A binder for this site on PqqA binding protein, from Pseudomonadota, faces a mixed surface: greasy side chains, mostly on helices, lie among polar and charged groups that are costly to shield from water without a partner. The binder here is a nanobody. All structures and effects on binding are computed estimates, untested by experiment.

Target sequence: MNGPSLATTVVPRVGAGFRLQWEPAQDAHVLLYPEGMVKLNPSAGEIMKRCDGERSLGAIVNELETVFNAQGLHGDVEAFVRMAGQQRWLQWD

Starting nanobody: EVQLVESGGGVVQPGGSLRLSCAASGFTFGLNIMYWYRQAAGIERELIASITYDGRAKYVKSVKGRFTISRDNSENTMYLQMNSLRAEDTGLYYCAKLKDPFIDIPTVTSLDELYWGQGTLVTVSS

Here is the predicted structure of the unmutated complex.
């Protein structure tokens, strides 16, 4: 099932009710919310920490291609951002 | 198509060394946590090592200090350096990746959520 694509101009940010934080004890980024936390794997953490409400999806993809030494990340990053939006971890206008 | 191709297995004496390789294609290698599993006869596949995109490794107790996992993201290849081999290390060694690159093994409850290579046989015998 194909979901709707996101425009490269969307500007995602961490969703209301969540706080992104580096957690030394977990050696990972976590999303904190009132009832608990979500531990992010390293790749998810790299995406989430760039979702600052100022970088577009396109800009995030360009940066991550350098971080991961990879090309063609748009599909992977878009899929993550869409899933994170469904979980309310991210939001955008 | 996701492909994982292991190589480097063989017959070795106790105390010897082998280096396994896993050549990957069909996915963004540098985004993925990569895993080594092994399977001895009559036993379920067991996770033995993992490595994050940026090289942070984890090992099970039975191999820690003897095996070293590494990766070369520019060559889409993962390695397992196996030193001080023992008879109980005999088995089929598999390269694996999760179908979803943004989760980790603690989140996964089924081996059906991984892609697997064909395996490479390591035999440790005197």
């Amino acid at each position: 099932m194909n979901g709707p694509s996101l425009a490269t101009t969307v500007v995602p940010r961490v969703g209301a009710g969540f706080r992104l934080q580096w957690e030394p004890a977990q050696d990972a980024h976590v999303l904190l919310y009132p009832e608990g936390m979500v531990k992010l794997n390293p790749s998810a953490g790299e995406i989430m920490k760039r979702c600052d409400g100022e970088r577009s999806l396109g800009a995030i993809v360009n940066e991550l291609e350098t971080v991961f030494n990879a090309q063609g990340l748009h599909g992977d990053v878009e899929a993550f951002v869409r899933m994170a939006g469904q979980q309310r971890w991210l939001q955008w206008d | 198509e996701v492909q994982l191709v292991e190589s480097g297995g063989g017959v070795v004496q106790p105390g010897g060394s082998l280096r396994l390789s896993c050549a990957a294609s069909g996915f963004t290698f540098g985004l993925n946590i990569m895993y080594w599993y092994r399977q001895a006869a009559g036993i379920e596949r067991e996770l033995i090592a993992s490595i994050t995109y940026d090289g942070r490794a984890k090992y099970v107790k039975s191999v820690k200090g003897r095996f070293t996992i590494s990766r070369d993201n520019s060559e889409n290849t993962m390695y397992l350096q196996m030193n001080s081999l023992r008879a109980e290390d005999t088995g089929l060694y598999y390269c694996a990746k999760l179908k979803d690159p943004f989760i980790d093994i603690p989140t996964v409850t089924s081996l059906d959520e991984l892609y697997w290579g064909q395996g490479t046989l390591v035999t440790v015998s005197s």

Residues are numbered sequentially along each chain, not by an antibody scheme. Each round alters the current lead, the best nanobody so far.

Round 1 changes L to I at position 31, in CDR1. The leucine rests against target S43, F68 and D76, and its backbone hydrogen-bonds to S43. How does the substitution alter the interaction?

Result: The predicted interaction is enhanced, and I31 is kept. It retains the hydrogen bond and trades packing against S43 for target L73, which may better suit a greasy side chain.

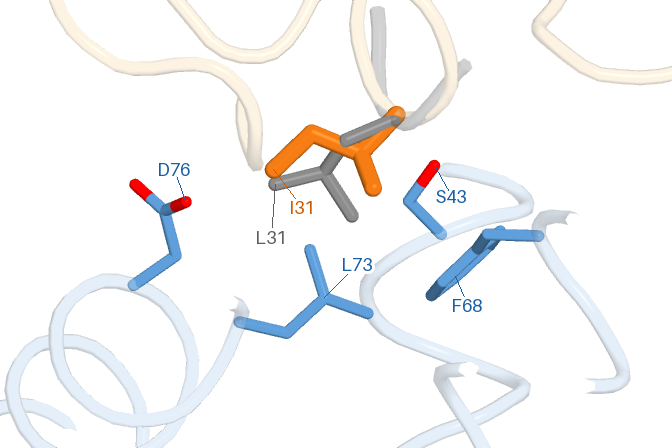
L to I at position 31 (old side chain gray, new orange), with target S43, F68, L73 and D76 in blue. Each close-up shows one of several predicted models, with close polar atoms joined by dashes; the description keeps to bonds found in a majority of the models.

Round 2 changes I to R at position 103, in CDR3, whose backbone hydrogen-bonds to target N41. What is your verdict?

Result: Unfavourable; predicted binding goes down, so I103 stays. The backbone bond persists, leaving the decline unexplained.

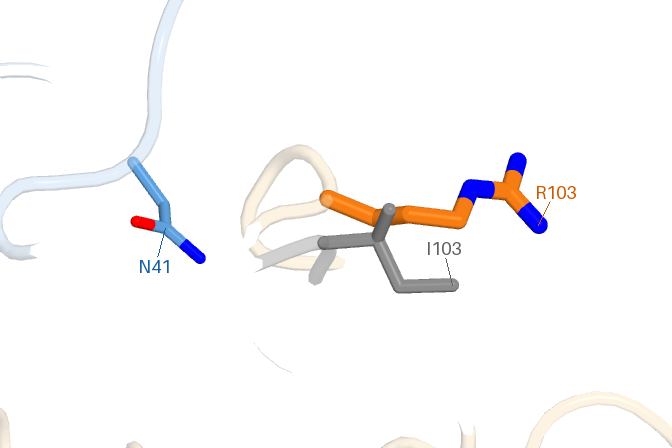
I to R at position 103, beside target N41.

Round 3 changes Y to T at position 53, in CDR2. The tyrosine lies against target P42, S43, E46 and F68 and hydrogen-bonds to E46. How does the variant compare with the current lead?

Result: It is predicted to bind far more weakly and is dropped. No reliable bound arrangement emerges; threonine is probably too small to replace the ring.

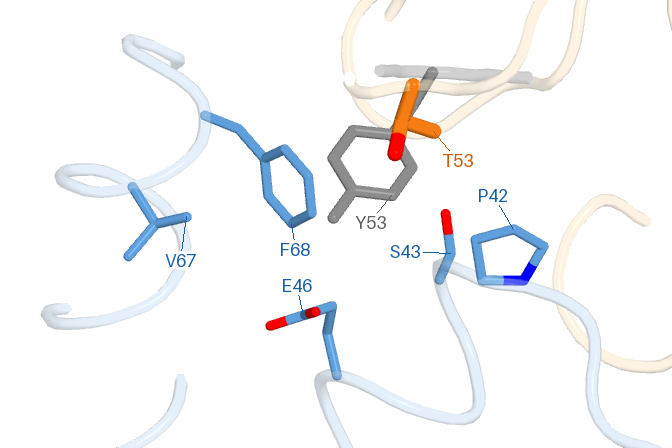
Y to T at position 53, with target P42, E46 and F68.

Round 4 changes I to Y at position 33, a CDR1 residue touching target N41. Is binding impaired?

Result: Yes, severely in the prediction, and I33 stays. The variant cannot be placed with confidence, perhaps because the bulky ring does not fit.

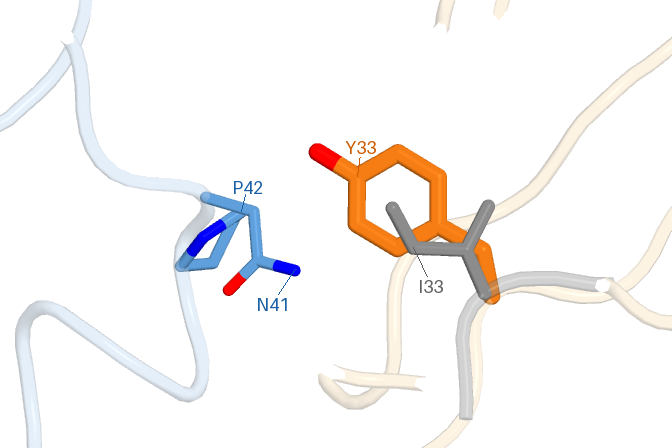
I to Y at position 33, near target N41 and P42.

Round 5 changes G to A at position 30, where CDR1 grazes target F68. What happens to the interaction?

Result: The modelled interaction is enhanced, and A30 joins the current lead. Alanine only brushes target F68 and A70, while binder T28 loses contact with target L73, so the benefit may come from a less flexible loop.

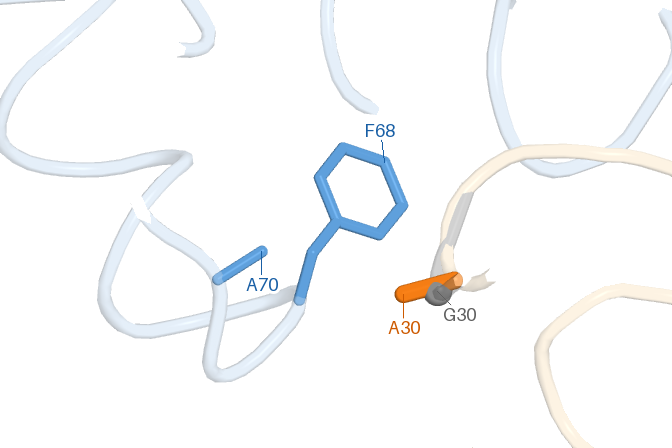
G to A at position 30, near target F68 and A70.

Round 6 changes I to M at position 31. The isoleucine now touches target F68 and D76, with its backbone bonded to S43. What verdict would you give?

Result: Unfavourable; computed binding falls, and I31 stays. Methionine adds target L73, but binder I33 loses its contact with target N41, and binder R56 its hydrogen bond to target D27. The longer chain may shift the nanobody.

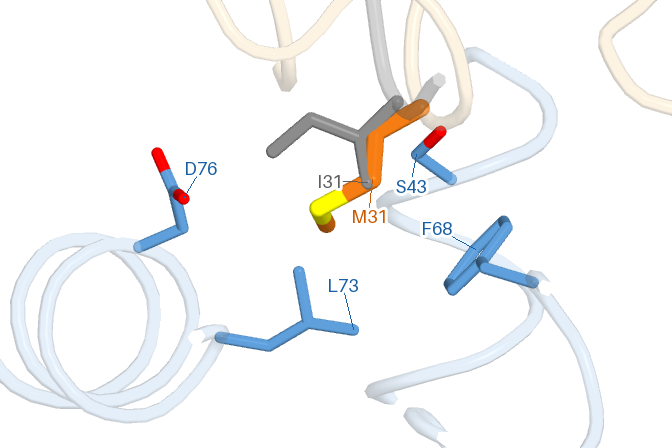
I to M at position 31, with target S43, F68, L73 and D76.

Round 7 combines I to E at position 33, R to S at position 56 and I to R at position 103. Both isoleucines contact target N41. R56, in CDR2, touches target P42 and forms a salt bridge and hydrogen bond with D27. How does this variant compare?

Result: It is predicted to bind more tightly, and all three substitutions carry forward. E33 skims target P42, S56 has no steady partner, and R103 keeps its backbone bond. Binder I31 regains target L73, while binder F102 loses its backbone bond to N41. These contacts do not explain the gain, and no single substitution can be credited.

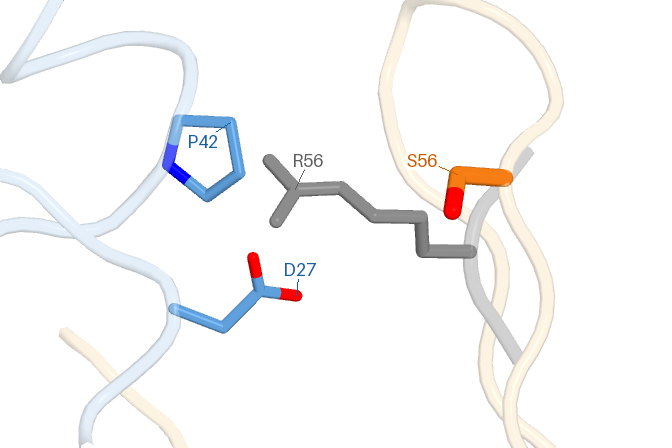
R to S at position 56, with target D27 and P42.

Round 8 changes L to F at position 114, a CDR3 residue without lasting target contact. Does binding suffer?

Result: No, predicted binding is about the same, and L114 stays. Phenylalanine finds no partner either, which probably explains the indifference.

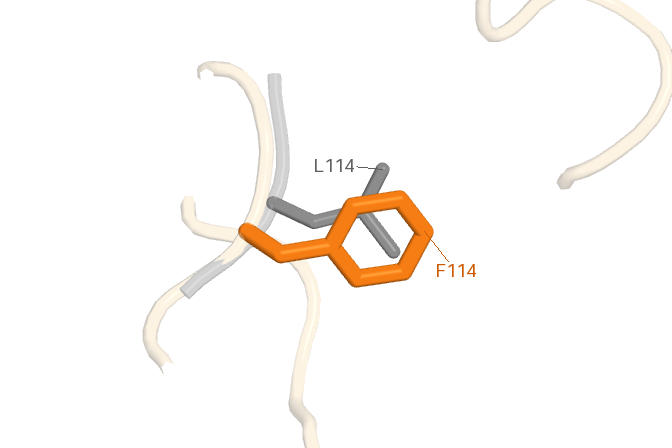
L to F at position 114, with no target residue close enough to draw.

Round 9 changes Y to R at position 53. The ring covers target P42, E46, V67 and F68, with a hydrogen bond to E46. How is the interaction altered?

Result: The predicted interaction is greatly diminished, with no dependable placement, so Y53 stays. Arginine could in principle pair with E46, but apparently cannot replace the ring's packing.

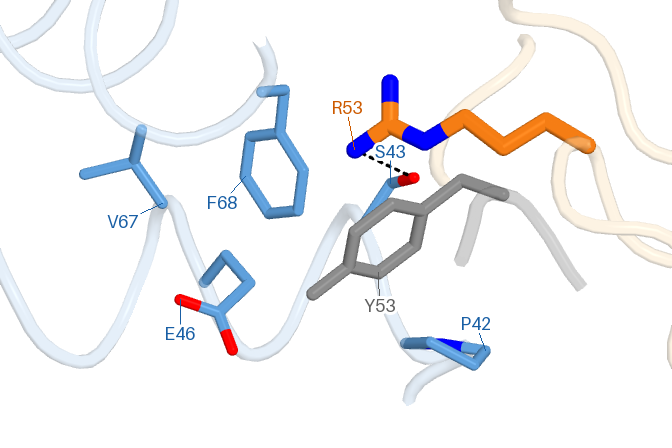
Y to R at position 53, with target P42, E46, V67 and F68.

Round 10 combines T to R at position 28, A to T at position 30 and D to E at position 104. T28 hydrogen-bonds to target D76, A30 brushes target F68 and A70, and D104 forms a salt bridge with target K39. What is the verdict?

Result: Unfavourable; predicted binding drops sharply, and none is kept. R28 gains a salt bridge to D76, contact with target L73 and hydrogen bonds to the target backbone at Q71 and G72. T30 remains peripheral, and E104 loses the K39 bridge. That loss may contribute, but the effects cannot be separated.

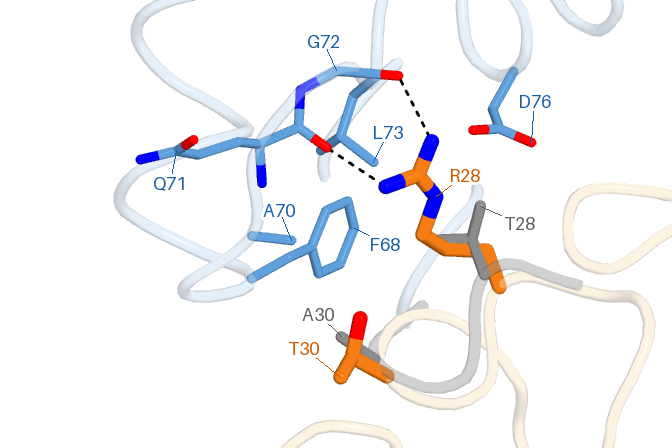
T to R at position 28 and A to T at position 30, with target F68, Q71, G72 and D76.

Round 11 combines T to F at position 28, F to M at position 102 and R to Q at position 103. T28 bonds to target D76 and the R103 backbone to target N41, while F102 nestles among target S43, A44, I47, D76 and F80. How does the variant bind relative to the current lead?

Result: Far more weakly in the prediction, and it is set aside. Without a trustworthy bound structure, losing the F102 ring is only one possible cause.

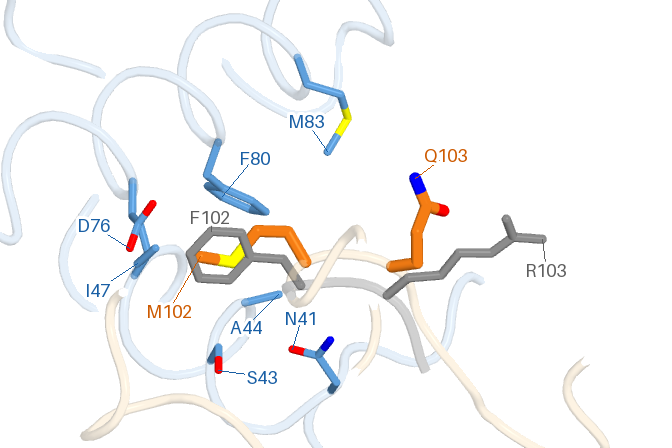
F to M at position 102 and R to Q at position 103, with target N41, I47 and F80.

Round 12 changes Y to F at position 53, removing the hydroxyl from a residue that hydrogen-bonds to target E46 and covers P42, V67 and F68. Is binding impaired?

Result: No, modelled binding is roughly preserved, though Y53 stays. Phenylalanine lies against target P42, S43, E46 and F68 without the hydrogen bond, suggesting that the ring does most of the work.

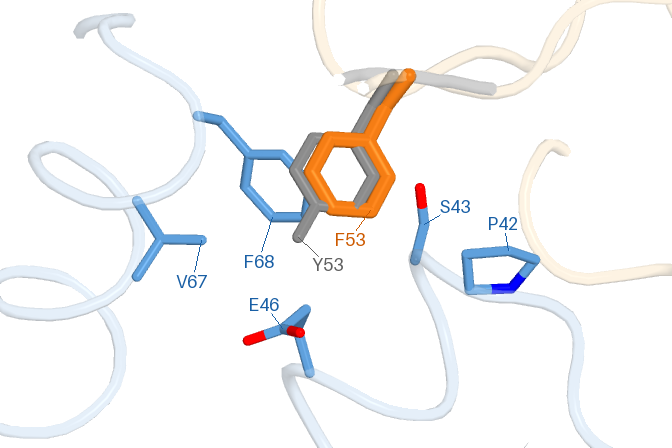
Y to F at position 53, with target P42, S43, E46 and F68.

Round 13 changes F to V at position 102, whose ring meets target S43, A44, I47, D76 and F80. How does the interaction respond?

Result: The computed interaction is greatly diminished, and F102 stays. No convincing complex forms; valine is hydrophobic but probably too short to span this patch.

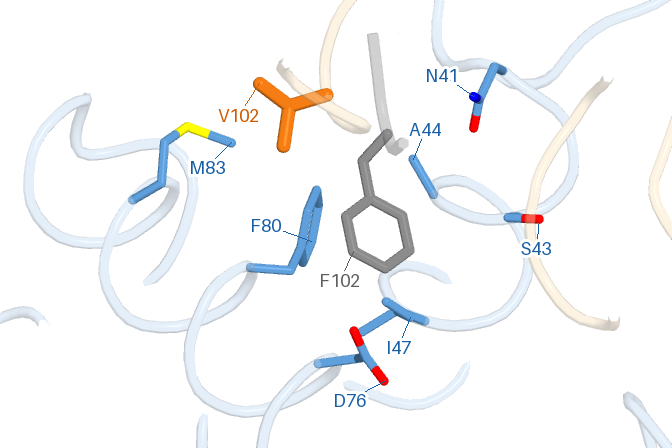
F to V at position 102, laid onto the earlier design's pose, with target A44, I47 and F80.

Round 14 changes I to V at position 31, which sits against target F68, L73 and D76. How would you judge it?

Result: Unfavourable; predicted binding goes down, and I31 stays. Valine keeps the backbone bond to target S43 but loses D76, suggesting that one carbon fewer underfills the space.

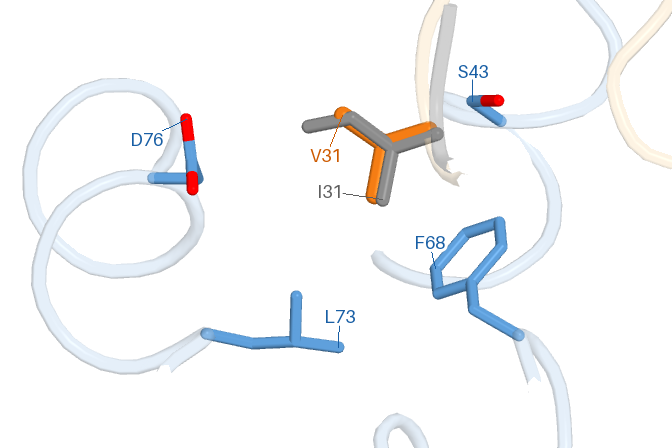
I to V at position 31, with target S43, F68, L73 and D76.

Round 15 changes P to E at position 106, in CDR3, where proline makes no steady target contact. How does the variant compare?

Result: It is predicted to bind more tightly and becomes the current lead. E106 forms a salt bridge with K39 on a target strand, a charge pairing that likely explains the gain.

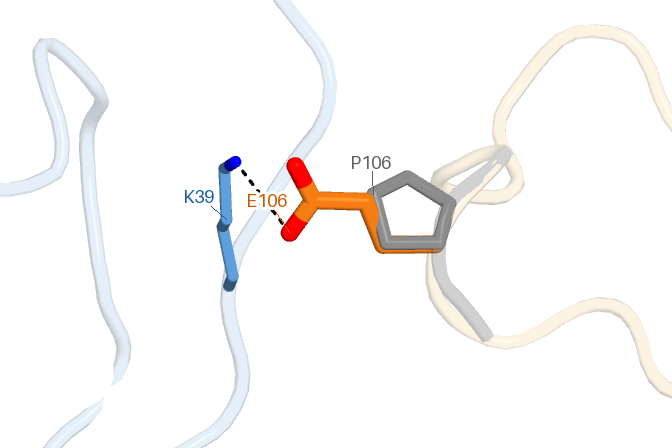
P to E at position 106, with target K39.

Round 16 combines Y to H at position 53, F to L at position 102 and D to Y at position 104. Y53 covers target P42, E46 and F68, F102 occupies the patch around target I47 and F80, and D104 now only grazes target K39 and N41. Is binding harmed?

Result: Yes, predicted binding is heavily impaired, and none is kept. H53 loses E46, L102 loses target D76, and Y104 leans on K39. Shrinking both aromatic residues may be costly, but this round isolates neither.

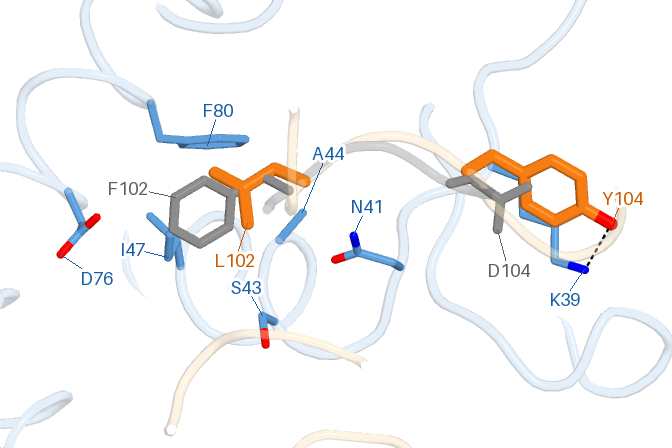
F to L at position 102 and D to Y at position 104, with target K39, I47, D76 and F80.

Round 17 repeats Y to T at position 53 on the current lead, where tyrosine touches target P42, E46 and F68 and bonds to E46. How is the interaction altered here?

Result: The modelled interaction is diminished, and Y53 stays. Threonine reaches only F68, supporting the idea that this surface needs a broad ring.

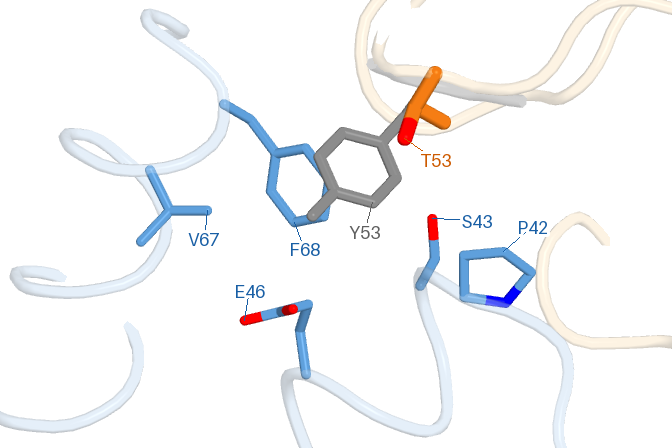
Y to T at position 53, with target P42, S43, E46, V67 and F68.

Round 18 changes only F to L at position 102, amid target S43, A44, I47, D76 and F80. What is your verdict?

Result: Unfavourable; predicted binding falls steeply, and F102 stays. Leucine keeps just F80 of those partners and meets target M83 and W89 instead, perhaps because it cannot seat the loop as a flat ring does.

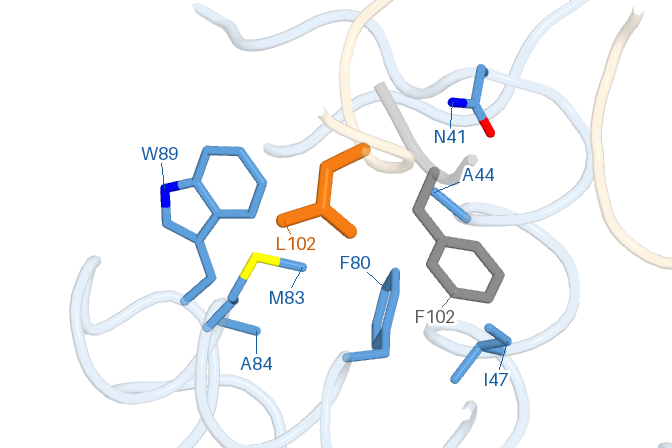
F to L at position 102, with target I47, F80, M83 and W89.

Round 19 changes I to E at position 31, which contacts target F68, L73 and D76. How does this variant bind compared with the current lead?

Result: It is predicted to bind far more weakly, with no credible placement, and is dropped. Glutamate would probably bury a charge against greasy residues and repel D76.

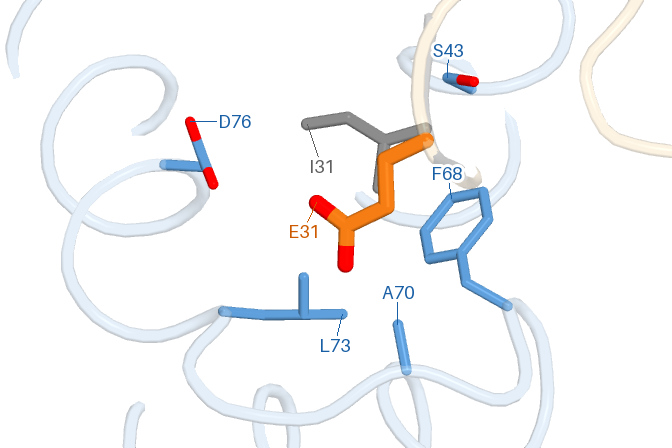
I to E at position 31, laid onto the earlier design's pose, with target F68, L73 and D76.

The best design in the series comes from round 15 and is predicted to bind far better than the start, with a confidently modelled interface. It carries A30, I31, E33, S56, R103 and E106.

Final nanobody: EVQLVESGGGVVQPGGSLRLSCAASGFTFAINEMYWYRQAAGIERELIASITYDGSAKYVKSVKGRFTISRDNSENTMYLQMNSLRAEDTGLYYCAKLKDPFRDIETVTSLDELYWGQGTLVTVSS

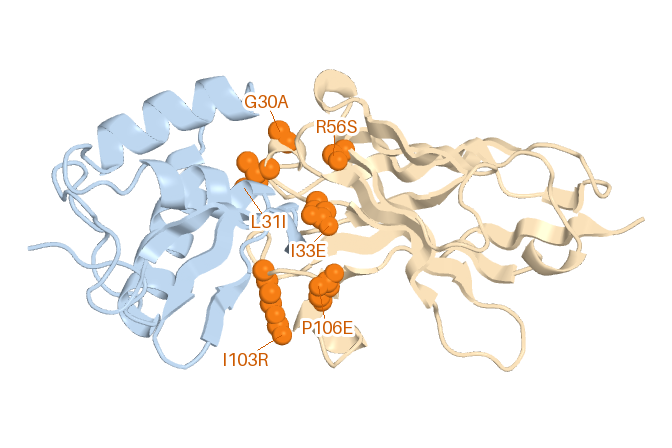
The final complex, with the target pale blue, the binder pale orange and side chains differing from the start as orange spheres.

The predictions favour a hydrophobic anchor in each binding loop: isoleucine at position 31 against target F68, L73 and D76, tyrosine or phenylalanine at 53 over target P42, E46 and F68, and phenylalanine at 102 against target A44, I47 and F80. Around these, they favour alanine at 30 and glutamate at 106, the latter paired with target K39. Hydrogen bonds complete the modelled interface, from binder T28 to target D76, from the backbone at 31 to target S43, and from the backbones at 101 and 103 to target N41. The predictions argue against threonine or arginine at 53, aliphatic replacements at 102, a shorter, longer or acidic side chain at 31, and a bulky tyrosine at 33.